Side-chain edits to a minibinder for a bacterial lyase

The target is a bacterial lyase, of which the sequence here may be a single domain. The site is formed mainly by strands near its C-terminal end, with parts of the adjoining loops.

Target sequence: MATSPDGSLWVTLYGKGALLRVDPAAMKVVKEYALPAGRGGGPYAVTVDAAGIVWANEIATDTVVRLDPQTEQIRVFPLPSTGVGIRKLIVDAEGRLWYMGSHNGRLGVIE

Starting binder, 65 residues: MIYELHFTRYREGGKTIIVLDANALALKDKPKDKKTLLRARELAASARKMLKDYFGPDAEVIIVN

This is the structural model for those sequences.
Amino acid sequence: MATSPDGSLWVTLYGKGALLRVDPAAMKVVKEYALPAGRGGGPYAVTVDAAGIVWANEIATDTVVRLDPQTEQIRVFPLPSTGVGIRKLIVDAEGRLWYMGSHNGRLGVIE
Amino acid sequence: MIYELHFTRYREGGKTIIVLDANALALKDKPKDKKTLLRARELAASARKMLKDYFGPDAEVIIVN
Repeated sequence: MATSPDGSLWVTLYGKGALLRVDPAAMKVVKEYALPAGRGGGPYAVTVDAAGIVWANEIATDTVVRLDPQTEQIRVFPLPSTGVGIRKLIVDAEGRLWYMGSHNGRLGVIE
Repeated sequence: MIYELHFTRYREGGKTIIVLDANALALKDKPKDKKTLLRARELAASARKMLKDYFGPDAEVIIVN
């Protein structure tokens, strides 16, 4: 899970293929976003960048998804290879998004 | 642009050693030209920090160019 600058909490629903936006102060689900790979898509990692953009992966399709919470637009970025198995997403100090398929020897960056 | 690098992890004497090959680059729908290979090498230097953060600060990272 990951926290936005506005305090929202973001949670991946692996089996359902969704992202949840949670207000932790109210203990309420604000919204559920169905991700493009659908049920069984396997979103696992989630991170939020400094601009508040939410990034998650979909294991089943070897993709990274970009959700803009302001517009609610979702964009899909196919990875250069298959079987990546992303377990971690990290935004670095320069705003670059890194992904780690640590069990499969993959390290990538989206810039 | 998505740059994907390949690494191999080894255990030796209780130490983690990561060999990162900056020339083993995968790109989505882009050719491997000299410009993109040079960028991948620059990113590999930054990748040392990412790998040490993930595998532990005492992990040794060897970058092959």

The binder's first strand pairs with the target's last, through backbone hydrogen bonds to G105, L107, V109 and E111, while a binder helix lies across target K88, I90, W98 and M100. All structures and binding changes here are computational predictions, not measurements. Each step edits the binder and is compared with the incumbent, the best design so far.

Step 1 combines K to G at position 28 with L to A at position 51, and predicted affinity decreases. The loop loses its contact with target P80, and the shortened helix residue leaves target M100 and only grazes L107. Either loss could be responsible.

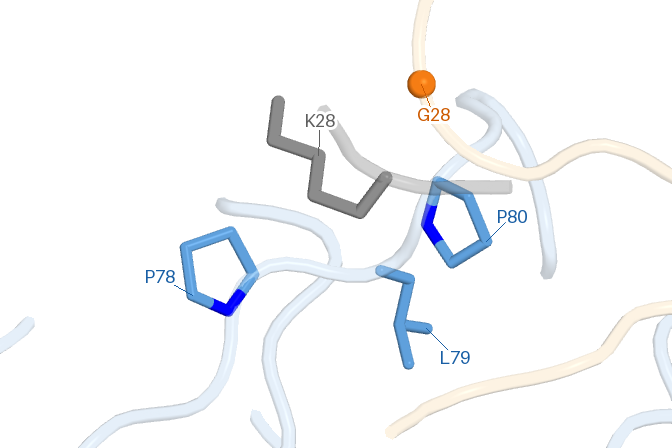
K to G at position 28 beside target P78, L79 and P80, with the old side chain gray, the new one orange and target residues blue. Here and below, any dashes link polar atoms that lie close in one sampled model; some don't hold up in repeat predictions, and the text doesn't count them.

In step 2, L to F at position 5 increases predicted affinity sharply. This strand residue keeps its backbone hydrogen bond to target L107, which binder M50 now also touches. The ring makes no new target contact itself, so it may act by adjusting the packing between strand and helix. F5 joins the incumbent.

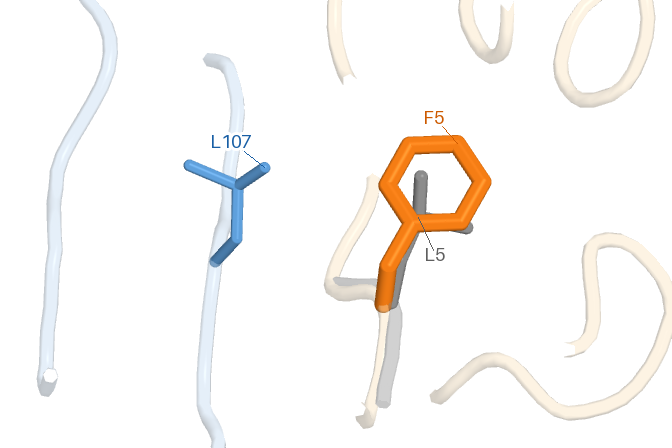
L to F at position 5, with target L107.

Step 3, A to S at position 47, leaves predicted affinity about the same. Both small helix residues rest on target W98. Binder S46 loses its hydrogen bond to target R96 and binder M50 leaves target L107, apparently at little cost. The edit is not kept.

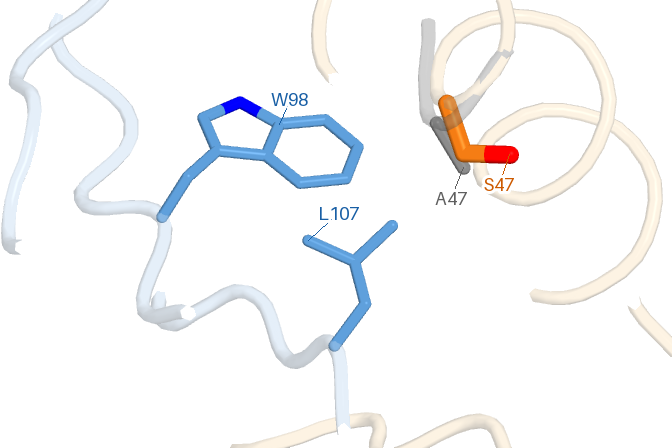
A to S at position 47, with target W98 and L107.

Step 4 pairs H to N at position 6 with M to H at position 50, and predicted affinity is essentially unchanged. The strand's contact with target R106 weakens. In the helix, histidine gives up target I90 and L107 but stays against W98 and hydrogen-bonds to it. Gains and losses may cancel, and neither edit is retained.

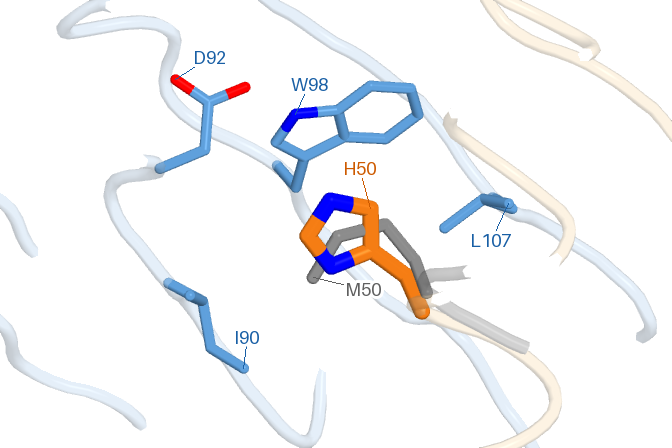
M to H at position 50, with target I90, W98 and L107.

With H to P at position 6 and A to G at position 47, step 5 increases predicted affinity. Proline lies against target R106 as histidine did, while glycine only brushes W98 and L107. Binder L20 reaches target L107, although binder M50 leaves it and binder S46 and Y54 lose hydrogen bonds to the target. Proline may stiffen the strand, or glycine may let the helix settle, but their effects cannot be separated. Both are carried forward.

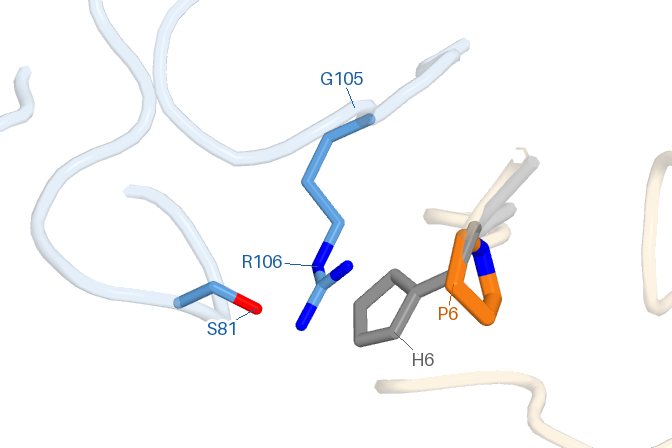
H to P at position 6, with target S81, G105 and R106.

Predicted affinity decreases in step 6, K to P at position 28. Lysine lies against target P80, which proline hardly reaches. The loop probably benefits from that contact, though proline may also distort its backbone.

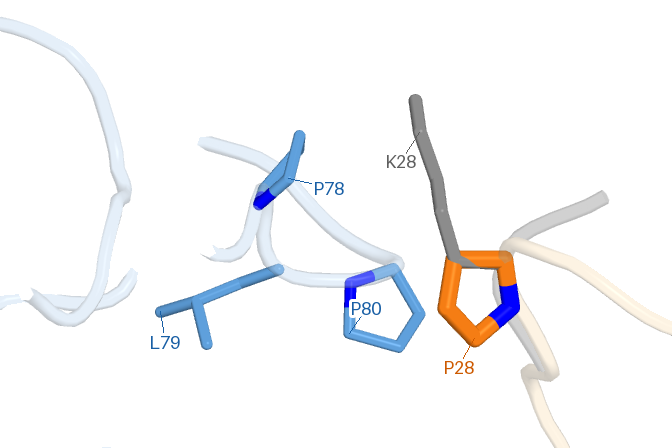
K to P at position 28, with target P78, L79 and P80.

Step 7 makes F to N at position 7 and K to F at position 28, and predicted affinity decreases steeply. Asparagine hydrogen-bonds to the backbone of target G105 but lacks the ring's packing against G105, R106 and L107. The new loop phenylalanine touches target P78 as well as P80. Losing the ring at position 7 is the likelier cause, though neither edit is tested alone.

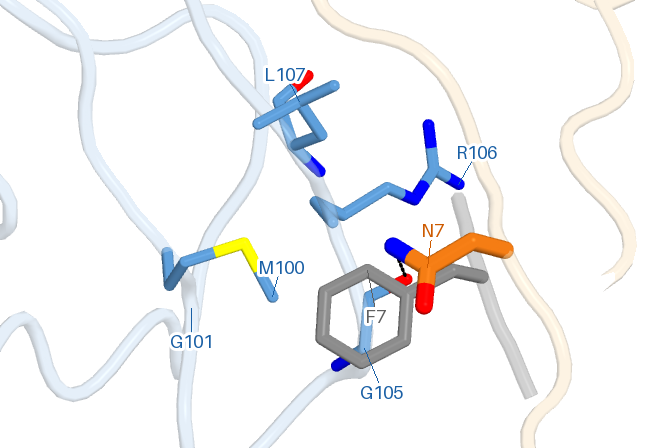
F to N at position 7, with target M100, G105, R106 and L107.

Step 8, F to D at position 5 with K to I at position 28, brings a large decrease in predicted affinity. The backbone bond to target L107 survives, but isoleucine loses target P80. A charged group probably suits position 5 poorly, given the response to phenylalanine, although the loop edit may share the cost.

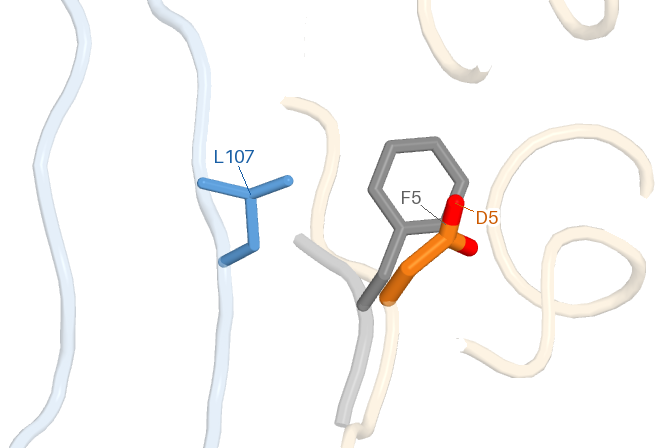
F to D at position 5, with target L107.

In step 9, E to A at position 4 decreases predicted affinity markedly. This strand glutamate lies against target P80, Y99 and R106, hydrogen-bonds to S81 and Y99, and forms a salt bridge with R106. Alanine retains only glancing contacts, suggesting a need for reach, polarity or both.

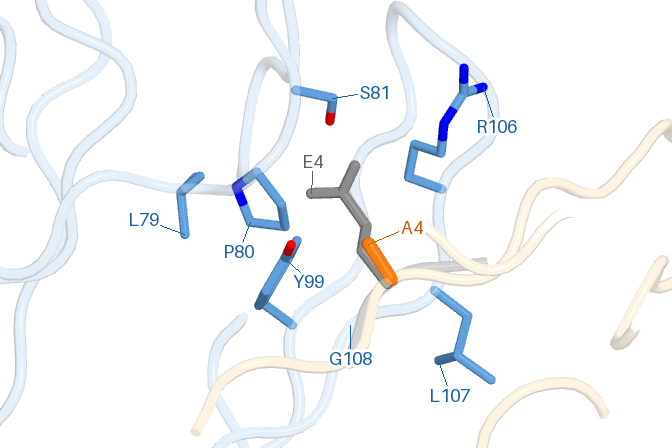
E to A at position 4, with target P80, S81, Y99 and R106.

Step 10 joins P to S at position 6 with L to K at position 51, and predicted affinity decreases greatly. Serine scarcely meets target R106, and lysine loses the leucine's contact with L107. Binder D53 and Y54 gain hydrogen bonds to target K88, while binder S46 leaves target W98. The helix may be shifting to accommodate a charge, but either edit could contribute.

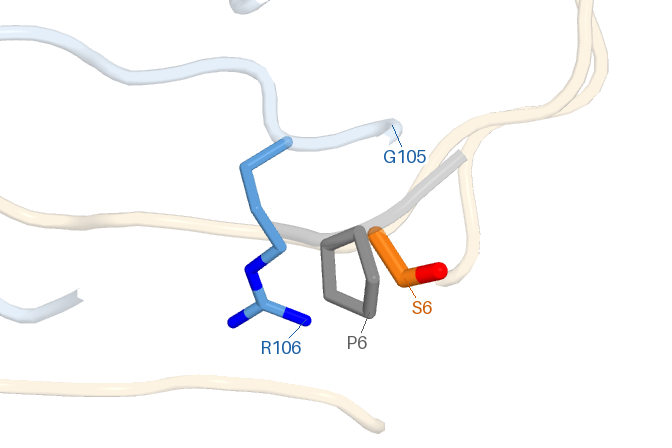
P to S at position 6, with target G105 and R106.

A large decrease in predicted affinity follows Y to W at position 3 in step 11. Both strand residues bond to the backbone of target V109 and lie against that residue. Tryptophan replaces packing against target E111 with a hydrogen bond. The larger ring may fit poorly, but the contacts do not explain the size of the loss.

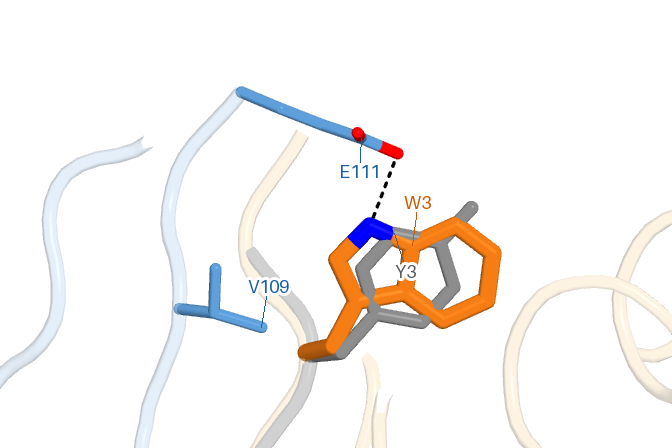
Y to W at position 3, with target V109 and E111.

In step 12, Y to E at position 54 increases predicted affinity. Tyrosine rests against target K88 and M100, whereas glutamate keeps M100 and forms a salt bridge with K88. This charge pairing on the helix plausibly explains the gain, even as target R106 loses its salt bridge to binder E4 and its close contact with binder P6. E54 enters the incumbent.

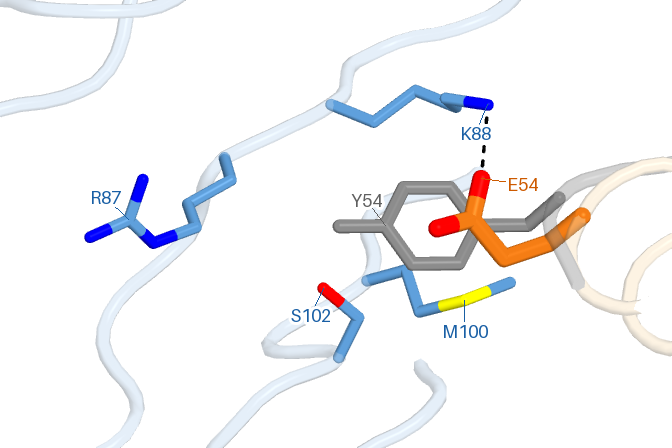
Y to E at position 54, with target K88 and M100.

Step 13 combines G to A at position 47 with E to F at position 54, and predicted affinity holds roughly level. Alanine only skims target L107. Phenylalanine gives up the salt bridge but spreads over target K88, I90, W98, Y99, M100 and L107, and the binder's contacts with R106 return. Broad nonpolar contact may substitute for the charge pair. The incumbent stays.

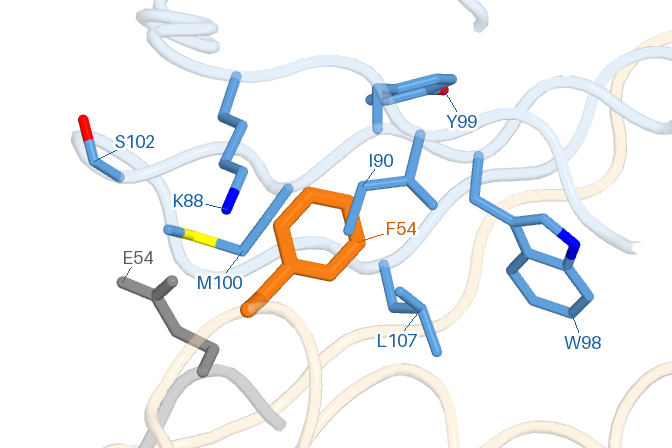
E to F at position 54, with target K88, I90, W98 and M100.

Step 14, L to R at position 51, decreases predicted affinity sharply. Arginine keeps target L107 but loses M100, and binder S46 leaves target W98. Contacts gained along the binder's strand do not compensate. Together with the alanine and lysine variants, this suggests that the patch prefers a sizeable nonpolar side chain.

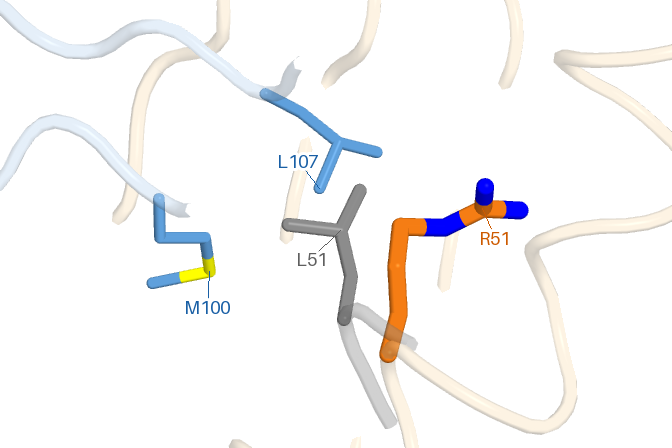
L to R at position 51, with target M100 and L107.

Predicted affinity decreases with Y to I at position 3 in step 15. The backbone bond remains, but the side chain no longer lies against target V109 and E111. Since tryptophan also loses packing against E111, tyrosine's particular shape seems to suit this spot.

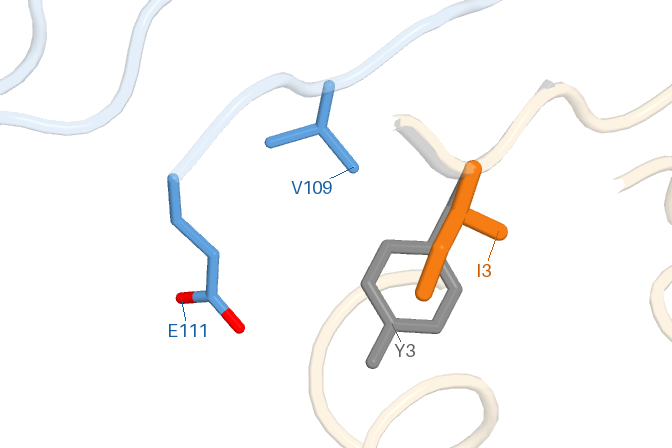
Y to I at position 3, with target V109 and E111.

In step 16, E to M at position 4 decreases predicted affinity. Methionine covers target P80, Y99 and R106 and adds S81 and V84, but loses the hydrogen bonds to S81 and Y99. The cost is smaller than for alanine earlier, suggesting that length and polar bonding both matter.

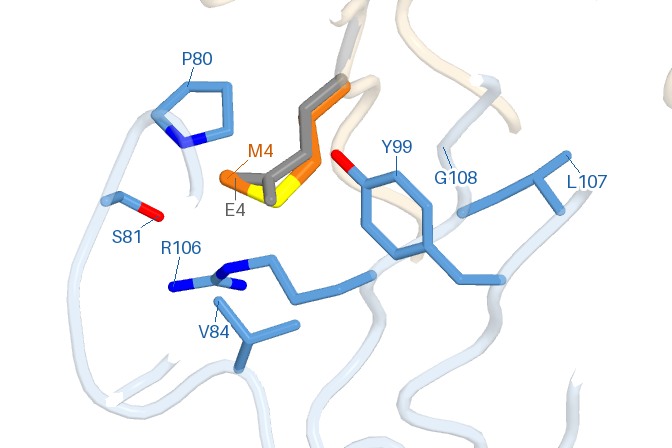
E to M at position 4, with target P80, S81, V84, Y99 and R106.

Step 17 is M to R at position 1, and predicted affinity decreases. The backbone bond to target E111 persists, and no salt bridge forms despite the opposite charges. The contacts leave the loss unexplained.

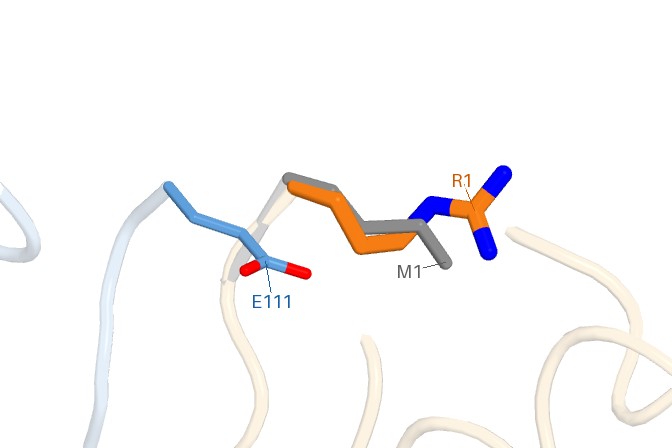
M to R at position 1, with target E111.

With P to D at position 6, step 18 decreases predicted affinity substantially. Both residues make only light contact with target G105 and R106, and it is binder E4, not the aspartate, that pairs with R106. The contacts offer no explanation, although proline's backbone restraint may be missed.

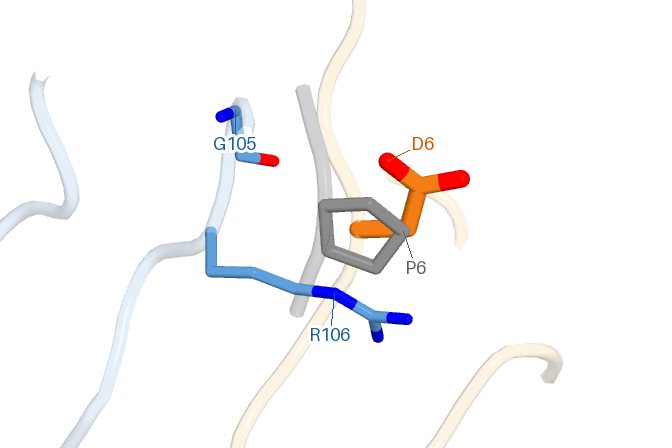
P to D at position 6, with target G105 and R106.

The best design is the incumbent from step 12, carrying L to F at position 5, H to P at position 6, A to G at position 47 and Y to E at position 54. Its predicted affinity is much higher than the starting binder's, and its interface is modelled with confidence.

Final binder: MIYEFPFTRYREGGKTIIVLDANALALKDKPKDKKTLLRARELAASGRKMLKDEFGPDAEVIIVN

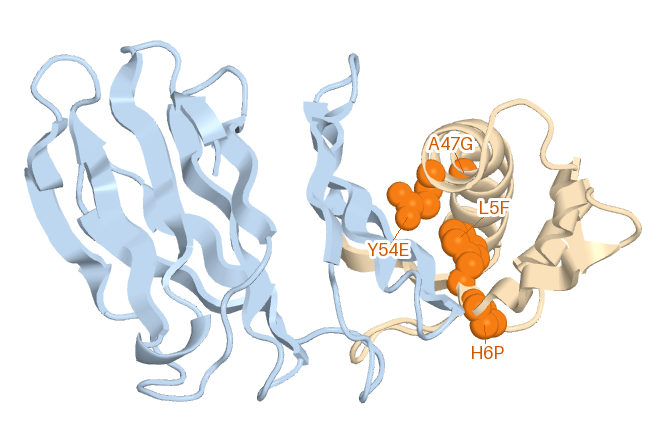
The final complex, with the target pale blue, the binder pale orange and side chains that differ from the start as orange spheres.

The predictions favor a binder strand paired with the target from G105 to E111. On that strand they favor methionine over arginine at position 1, tyrosine at 3 against target V109 and E111, glutamate at 4 bonding to target S81 and Y99, phenylalanine at 5, proline at 6 and, less certainly, phenylalanine at 7 over target L107. The loop does best with lysine at 28 beside target P80.

On the helix, the predictions favor a small residue at 47, leucine at 51 against target M100 and L107, and glutamate at 54 paired with target K88, with phenylalanine a possible alternative. They argue against positive charge at 51, aspartate at 6 and probably at 5, shortening the side chain at 4, and tryptophan or isoleucine at 3.